# A nanobody against a C-deglycosylation enzyme beta subunit

The surface this nanobody covers is a largely hydrophobic patch of loops and strand, with an arginine among the nonpolar side chains. It belongs to the beta subunit of a C-deglycosylation enzyme from Micrococcales. Every structure and effect described here is computed rather than measured, with outcomes drawn from comparing how a model rates the predicted interfaces.

Target sequence: MLETALREDALTAVPGGFELRLGLPWIRSMPLSSIAGLSVAVDGVGVEPGELSVMLGRRRVQPAALQAEPGWWFVQDRLVLEGQRKLSRGPHDVAVDLLLMVPYLQARPGSPLVLPFHLEARLGLDRVPVPSVSRDVA

Starting nanobody: QVQLQESGGGLVQAGGSLRLSCKASGISRSTILMTWYRQAPGKERELVALIFRDVPLGTVDSVKGRFTISRDNVQNTVYLEMNNLKPEDTAVYYCNAWDDDTDTHYWGQGTQVTVSS

In silico complex, binder last:
């Protein structure tokens, strides 16, 4: 169930680093502004915050700026992350930590619940895309 | 209809341990988030630990490393293992179930935990 958030074709090489396609690990589509925290580690080494970006179509935004974004993360779609780290061919251990604010659930009165997801997968670089209805979040 | 019953509370000395249980009946596969909350006298109810379907998502920072949430799907029971208890953990502990299909919250009646010095 949580494994589907990091599908086998999630990890691709780009100039200057990699892209990672992340599925929503929640059961309802959520506003991008619900992303309260986002970090990535590859092979046990974290990507520095200044070296991690979210790609929204042609725009590149910092994860911290997502709380001001008006767009949506639909349950079938994948958020595109870009890390400034070149990766070797072959498999990599990828870990993502995601904090998702769910305002219709309350941690305390007046305080929305923030769900912490830890997602792990062993991913090959540039695997053949698996056909699906998923699109990139834009 | 979902019904929740907490048990396992009581009086314990600081440093001690308790295991709380939340027995659920009428749980469907769409009841996907089970949560422990607590409410100390004069304070607002606050989240303690949560489990999403079969996967523990964690605990609030103040109990990190001391409390563990788990689920027994055969008995439809969610547990809160509380170790190294402190007086500030004194509260009524409530179990909550959220059913996504009906967007409905179900609450238990609570179980008292009292931690003495």
């Amino acid at each position: 169930m949580l494994e589907t958030a990091l599908r086998e074709d999630a990890l691709t090489a780009v100039p200057g680093g990699f892209e990672l396609r992340l599925g929503l690990p929640w059961i309802r589509s959520m506003p991008l502004s619900s992303i309260a925290g986002l970090s990535v580690a590859v092979d046990g080494v974290g990507v520095e915050p200044g070296e991690l970006s979210v790609m929204l179509g042609r725009r590149r935004v910092q994860p911290a700026a997502l709380q001001a974004e008006p767009g949506w993360w639909f349950v079938q779609d994948r958020l595109v992350l870009e890390g400034q780290r070149k990766l070797s061919r072959g498999p990599h251990d990828v870990a993502v930590d995601l904090l998702l604010m769910v305002p219709y659930l309350q941690a305390r009165p007046g305080s929305p619940l923030v769900l912490p997801f830890h997602l792990e997968a062993r991913l090959g670089l540039d695997r053949v895309p698996v056909p699906s209805v998923s699109r990139d979040v834009a | 209809q979902v019904q929740l019953q907490e048990s396992g509370g009581g009086l314990v000395q600081a440093g001690g341990s308790l295991r709380l249980s939340c027995k659920a009946s009428g749980i469907s596969r769409s009841t996907i988030l089970m949560t422990w909350y607590r409410q100390a006298p004069g304070k607002e109810r606050e989240l303690v630990a949560l489990i999403f379907r079969d996967v523990p998502l964690g605990t609030v920072d103040s109990v990190k490393g001391r409390f563990t949430i788990s689920r027994d799907n055969v008995q439809n029971t969610v547990y809160l293992e509380m170790n190294n208890l402190k007086p500030e953990d004194t509260a009524v502990y409530y179990c909550n179930a959220w059913d996504d299909d009906t967007d409905t919250h179900y609450w238990g009646q609570g179980t008292q935990v009292t931690v003495s010095s």

Residues are numbered sequentially along each chain, not by an antibody scheme.

At the start, the binder's CDR1 meets target I27 through I32. In CDR2, F52 lies against target L2, W26 and I27, while L50 and L57 rest on the target strand running from L115 to F117. CDR3 places W98 between the target loops around I27 and Y104, and pairs D100 and D103 with target R28. Framework residues Y37 and L47 hydrogen-bond to the target backbone at Q106 and A107.

Each candidate adds one mutation to the best design so far.

## CDR1 and CDR2 against the target's N-terminal region and strand

The first candidate carries R53Y in CDR2, and the modelled interface improves. The arginine only grazes target M1 and I27, whereas the tyrosine settles against M1. An aromatic ring is plausibly a better partner for methionine than a charged group is. Y53 is carried forward.

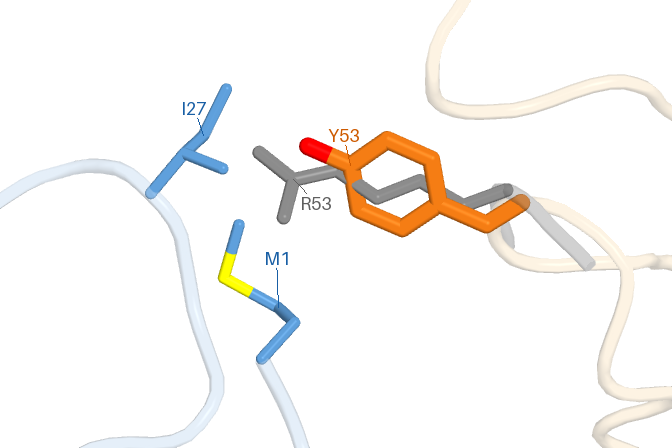
R53Y beside target M1 and I27, with the old side chain gray, the new one orange and target residues blue. Only one of the repeated predictions is pictured each time, with dashes for its possible hydrogen bonds; the discussion ignores those that don't recur across predictions.

With L57W, also in CDR2, the design is far less likely to bind, by the model. Leucine lies along target L115, P116 and F117, but with tryptophan the binder can no longer be placed reliably. The large ring may not fit against the strand, and L57 stays.

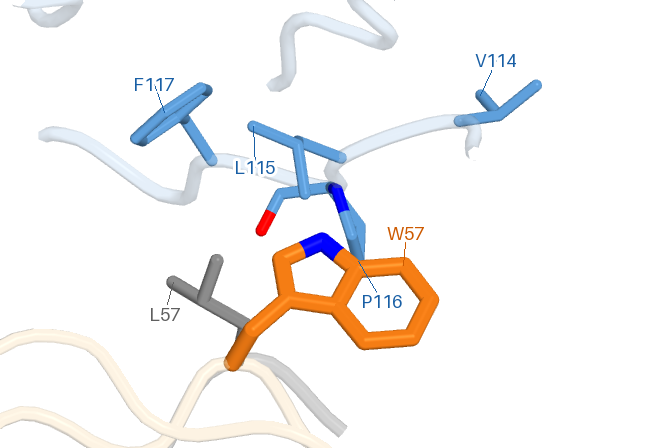
L57W laid onto the earlier design's pose, with target V114, L115, P116 and F117.

L57R, at the same position, brings a large predicted loss. Leucine's contacts with the strand again give way to an uncertain placement. A charge probably suits this nonpolar surface poorly, though there is no dependable structure to confirm it.

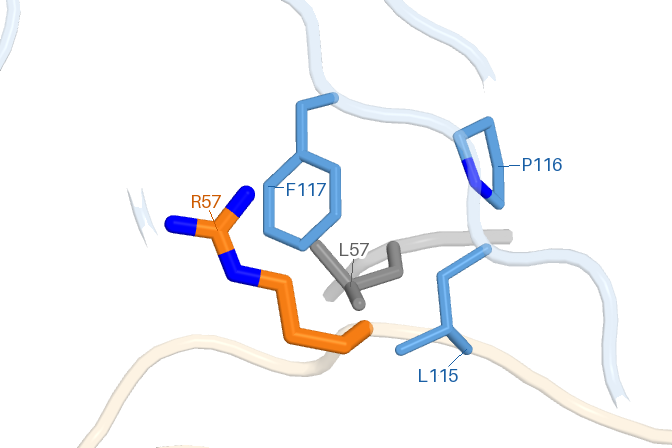
L57R with target L115, P116 and F117.

In CDR1, L33Y makes the modelled interface deteriorate sharply. The leucine touches target L115 in the best design so far, and the tyrosine variant has no well-defined binding position. Crowding by the longer, rigid side chain is a possible cause. Leucine is retained.

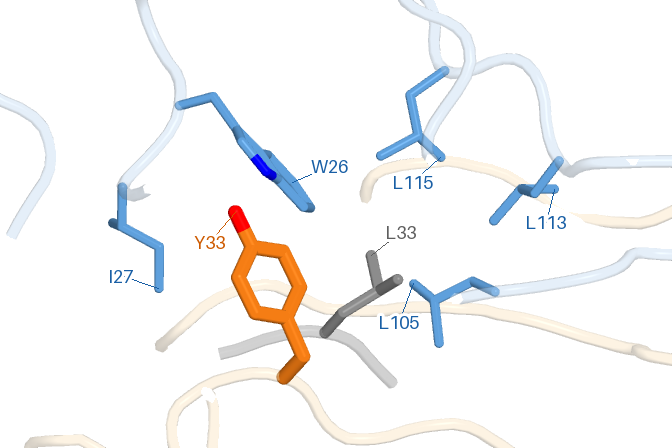
L33Y among target W26, I27, L105, L113 and L115.

Next door, I32L leaves the design much less likely to bind, by the model. Isoleucine rests on target I27, while its isomer yields no trustworthy arrangement of the complex. Branching close to the backbone might help shape CDR1, but the contacts do not explain so large an effect. I32 stays.

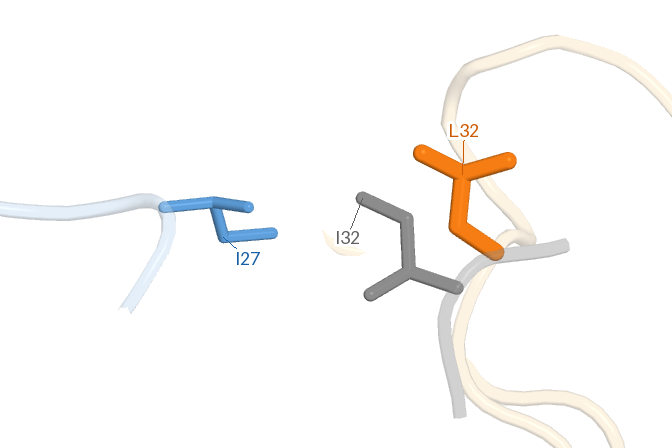
I32L next to target I27.

G58Y in CDR2 gives a predicted gain and is kept. Glycine has no lasting contact with the target, whereas tyrosine reaches target L113, probably covering nonpolar surface that glycine cannot. The wider interface shifts too. Binder L33 picks up target W26 and L105, and framework E44 meets target P109. Meanwhile binder I32, Y37 and W98 lose their packing against target I27, A107 and W26, respectively.

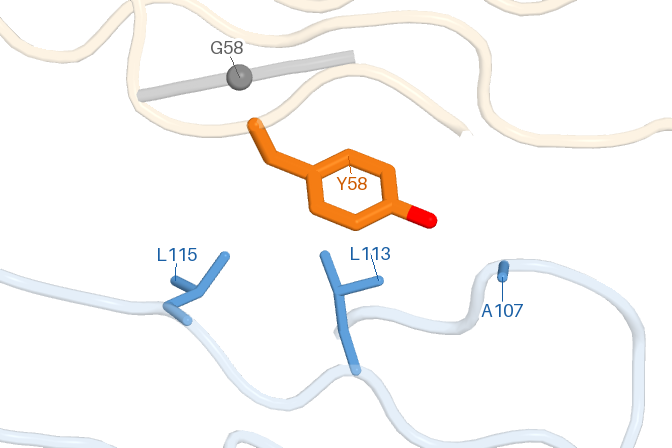
G58Y with target A107, L113 and L115, the old binder laid onto the new pose.

The next candidate has F52V in CDR2, and it is more likely to bind, by the model. Phenylalanine spreads across target L2, P25, W26, I27 and F117, while valine touches only W26. Binder D100 also leaves target I27. In exchange, binder L33 reaches target I27, binder L57 meets target W26, and H105 in CDR3 hydrogen-bonds to the backbone of target Y104. The smaller residue may let its neighbours seat better, so a side chain's own contacts can be a poor guide to its value. V52 is adopted.

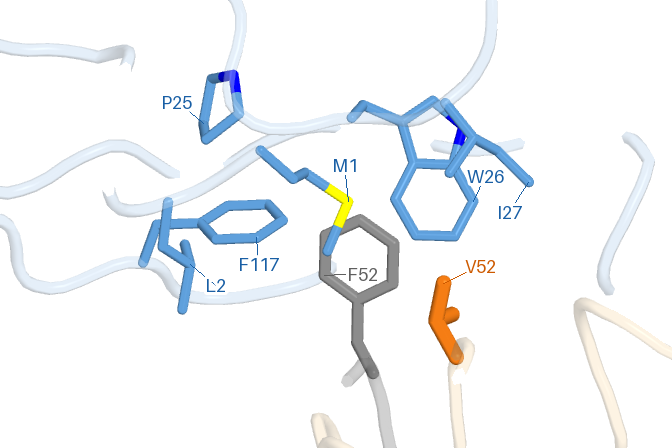
F52V with target M1, L2, P25, W26, I27 and F117.

L33Y is now tried on this updated design, and the predicted loss is large. Tyrosine keeps leucine's contacts with target W26 and I27 but gives up target L105, and binder L57 loses target F117. Binder L50 and W98 take up contact with L105, and Y37 bonds to the backbone of target Q106, without making up the difference. Both tyrosine candidates suggest that this space fits leucine better, and L33 remains.

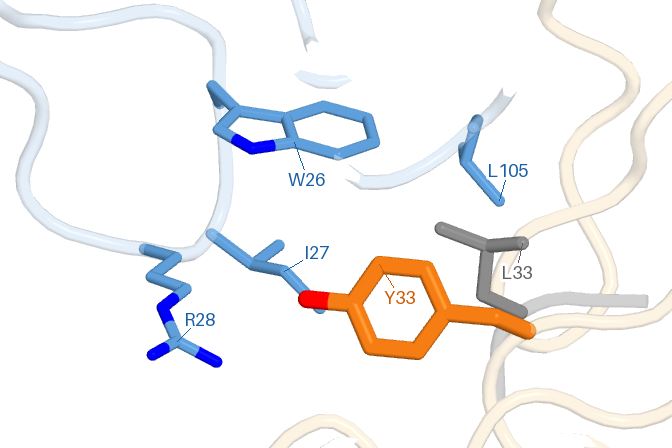
L33Y with target W26, I27, R28 and L105.

## Around target M1, R28 and Y104

W98Y in CDR3 leaves the modelled interface about as good as before. Tryptophan leans on target R28 and Y104, and tyrosine keeps the Y104 contact while hydrogen-bonding to R28. Binder L50 also gains target L105 and L115. A smaller ring seems to be tolerated, but the new contacts bring no clear advantage and the mutation is not kept.

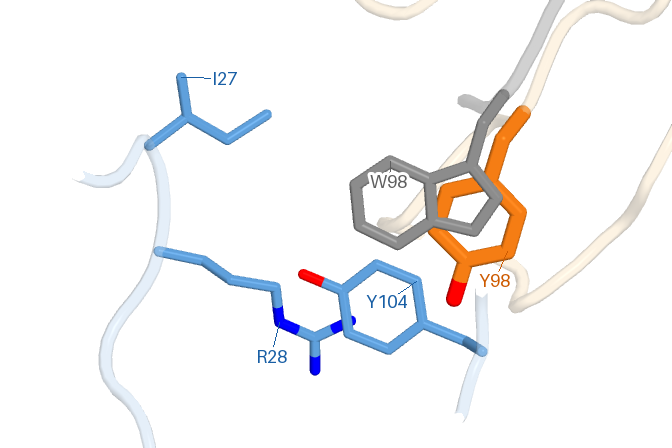
W98Y with target I27, R28 and Y104.

Y53F in CDR2 produces neither a predicted gain nor a loss. By this stage the tyrosine only brushes target I27, and phenylalanine lies against target M1. The hydroxyl appears to matter little here. The best design so far keeps Y53.

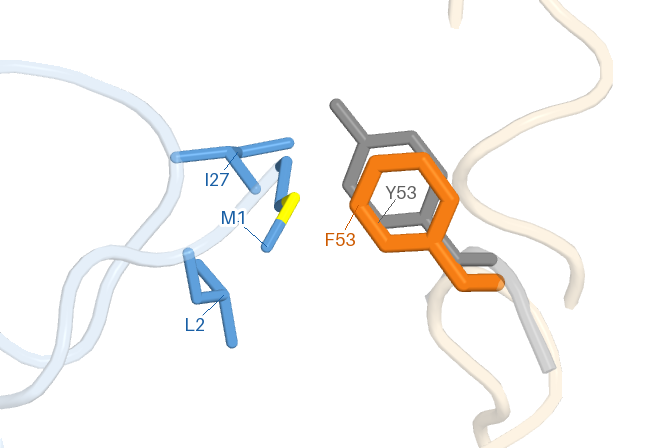
Y53F near target M1, L2 and I27.

With W98F in CDR3, the modelled interface improves. Phenylalanine holds on to target Y104 and drops tryptophan's contact with R28, while binder L50 gains target L105 and L115. Those L50 contacts also appear with W98Y, so they cannot alone account for the gain. One reading is that a compact ring suits the site, and that tyrosine's hydroxyl costs more to strip of water than its hydrogen bond repays. F98 is carried forward.

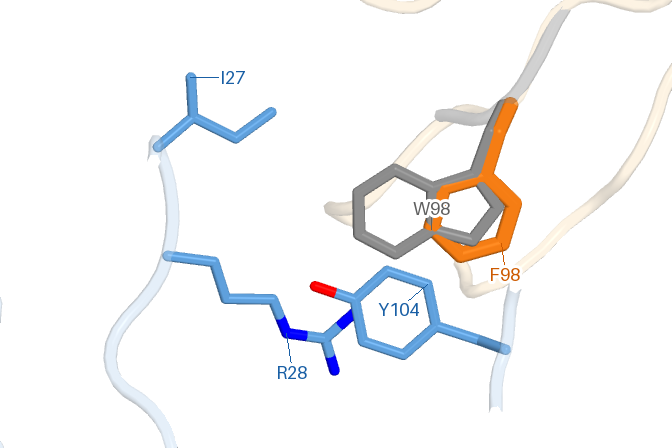
W98F with target I27, R28 and Y104.

D103E, further along CDR3, makes the design less likely to bind, by the model. Either acid forms a salt bridge with target R28, and the variant even adds one from binder D100, so the contacts do not explain the loss. Glutamate's longer, more flexible chain may be costlier to hold in place. D103 stays.

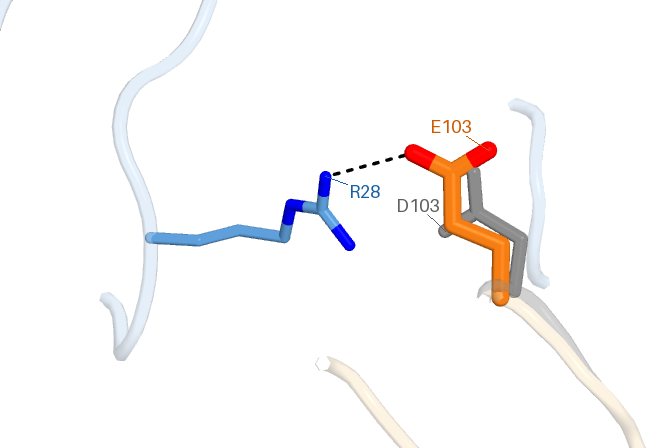
D103E opposite target R28.

## CDR2 on the hydrophobic patch and CDR3 beside target I27

The modelled interface deteriorates greatly with L57G in CDR2. Leucine now spans target W26 and F117, and glycine makes no persistent contact. Binder L50 also loses target L105, although V52 gains target I27 and Y58 gains target P116. Removing the side chain probably leaves a gap beside the target's aromatic rings, and the mutation is discarded.

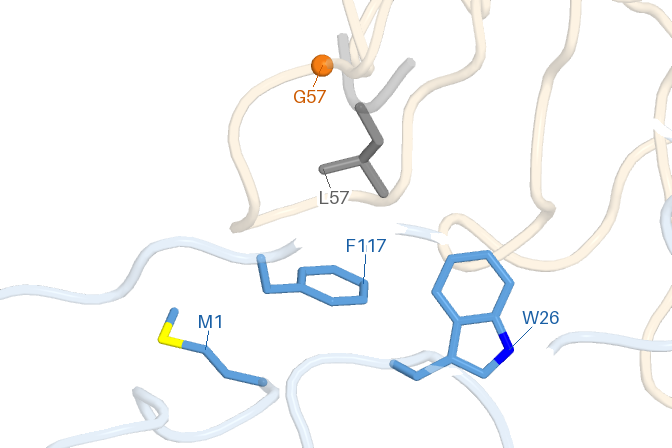
L57G with target M1, W26 and F117.

At the neighbouring position, Y58K gives a large predicted loss. Lysine touches target L113 and L115 just as tyrosine does. Binder Y37 gains a hydrogen bond to the backbone of target Q106, and binder L47 reaches L113. Contacts alone would not forecast this result, but a broad ring probably covers the leucines better than a flexible chain ending in a charge. Y58 is retained.

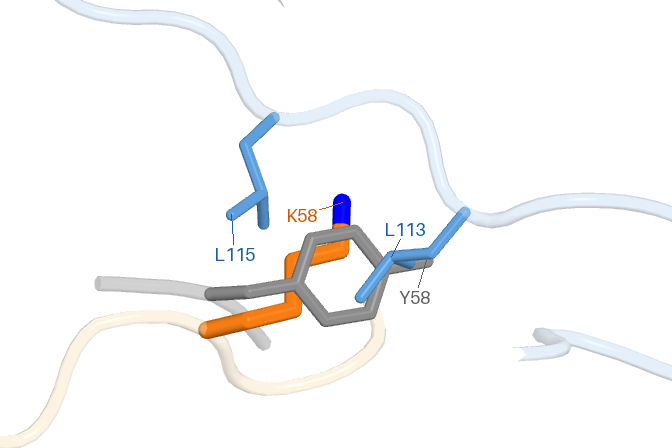
Y58K against target L113 and L115.

D100L in CDR3 is about as likely to bind as the best design so far, by the model. The aspartate only skims target I27 and R28. Leucine rests against I27 and makes a backbone hydrogen bond with R28. Binder V52 gains I27 as well, but L57 loses target F117. These changes may offset one another, and the mutation is not adopted.

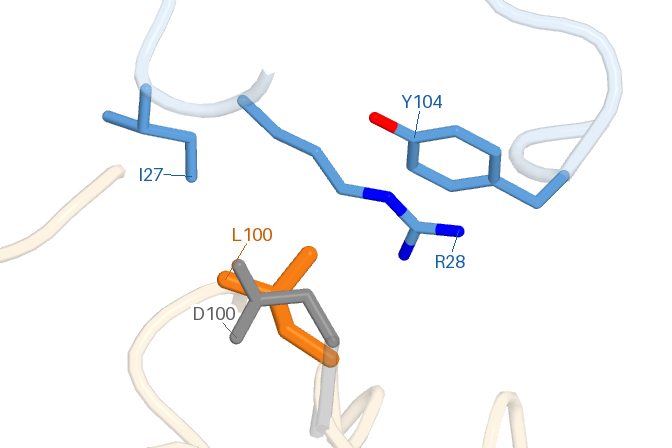
D100L with target I27, R28 and Y104.

In CDR2, L50I causes the modelled interface to deteriorate severely. Leucine contacts target L105 and L115, whereas isoleucine meets L113 instead. The two side chains are equal in size and similarly hydrophobic, which points to the position of the branch as the likely cause. L50 stays.

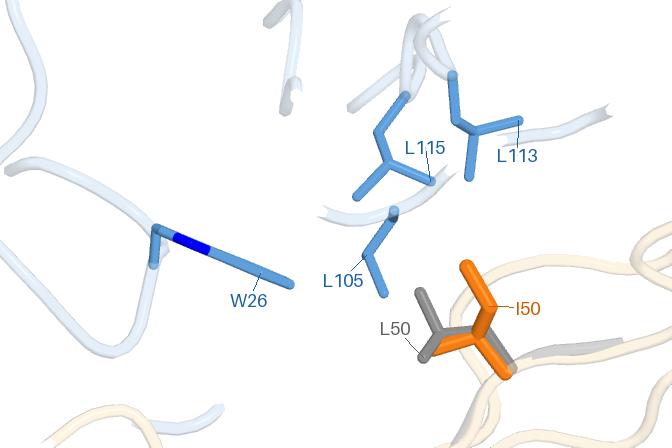
L50I among target W26, L105, L113 and L115.

The candidate with L57D is far less likely to bind, by the model. Aspartate gives up target W26 and F117 and finds no stable partner. Binder L33 loses target I27, and L50 loses target L105 and L115, which new contacts from binder I32, Y37 and L47 do not offset. Taken with the tryptophan, arginine and glycine variants, this suggests that position 57 needs a medium-sized nonpolar side chain. Leucine is kept.

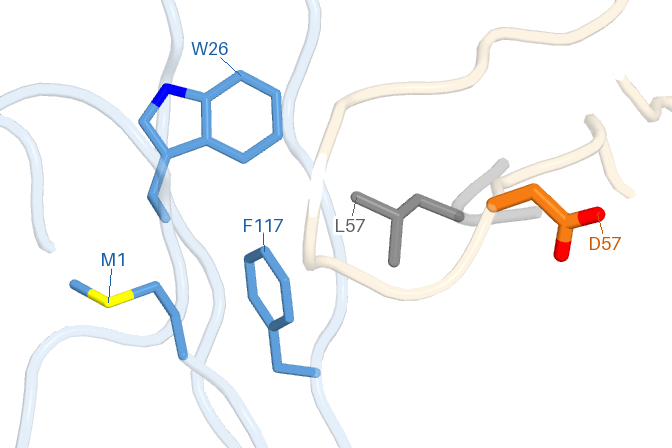
L57D with target M1, W26 and F117.

D100S in CDR3 brings no appreciable predicted change. Serine replaces aspartate's glancing contacts with a backbone hydrogen bond to target R28. Binder V52 gains target I27, while L50 loses target L115. Since acidic, nonpolar and small polar residues fare alike, this side chain probably contributes little. D100 remains.

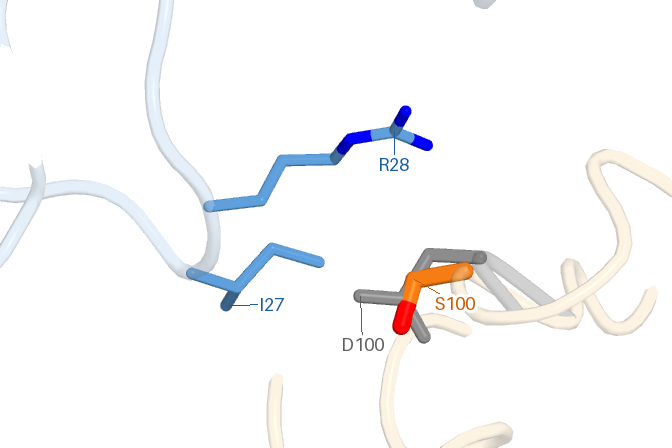
D100S beside target I27 and R28.

## The interface as a whole

The best design overall combines R53Y, G58Y, F52V and W98F. Its interface is predicted with confidence, and it is far more likely to bind than the starting nanobody, by the model.

Final nanobody: QVQLQESGGGLVQAGGSLRLSCKASGISRSTILMTWYRQAPGKERELVALIVYDVPLYTVDSVKGRFTISRDNVQNTVYLEMNNLKPEDTAVYYCNAFDDDTDTHYWGQGTQVTVSS

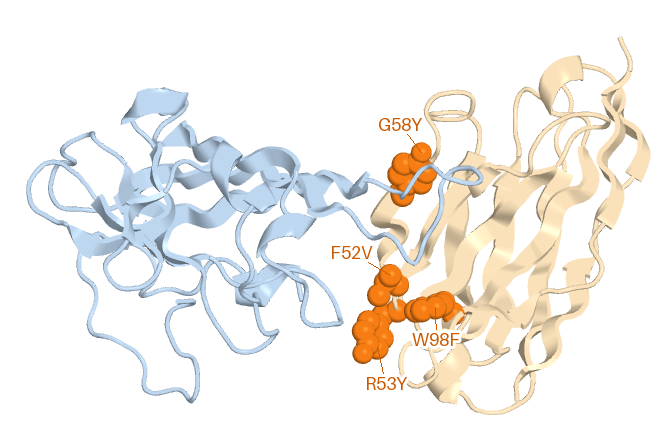
The final complex, with the target pale blue, the binder pale orange and the side chains that differ from the start as orange spheres.

The predictions favor a closely fitted hydrophobic core from CDR1 and CDR2. Binder L33 covers target W26, I27 and L105, binder L50 covers target L105 and L115, and binder L57 spans target W26 and F117. Around these leucines, the model prefers a small valine at 52 against target W26, a tyrosine at 58 over target L113 and L115, and a phenylalanine at 98 against target Y104. At 53, tyrosine is favored over arginine, and phenylalanine does about as well.

Polar contacts complete the modelled interface. Binder D103 pairs with target R28, where aspartate is preferred to glutamate, and binder L47 and H105 hydrogen-bond to the target backbone at A107 and Y104. Position 100 accepts varied chemistry.

The predictions argue against charge at 57 or 58, tyrosine at 33, and either tryptophan or glycine at 57. They also disfavor exchanging leucine and isoleucine at 32 or 50, which suggests that a nonpolar side chain on this surface must also have a matching shape.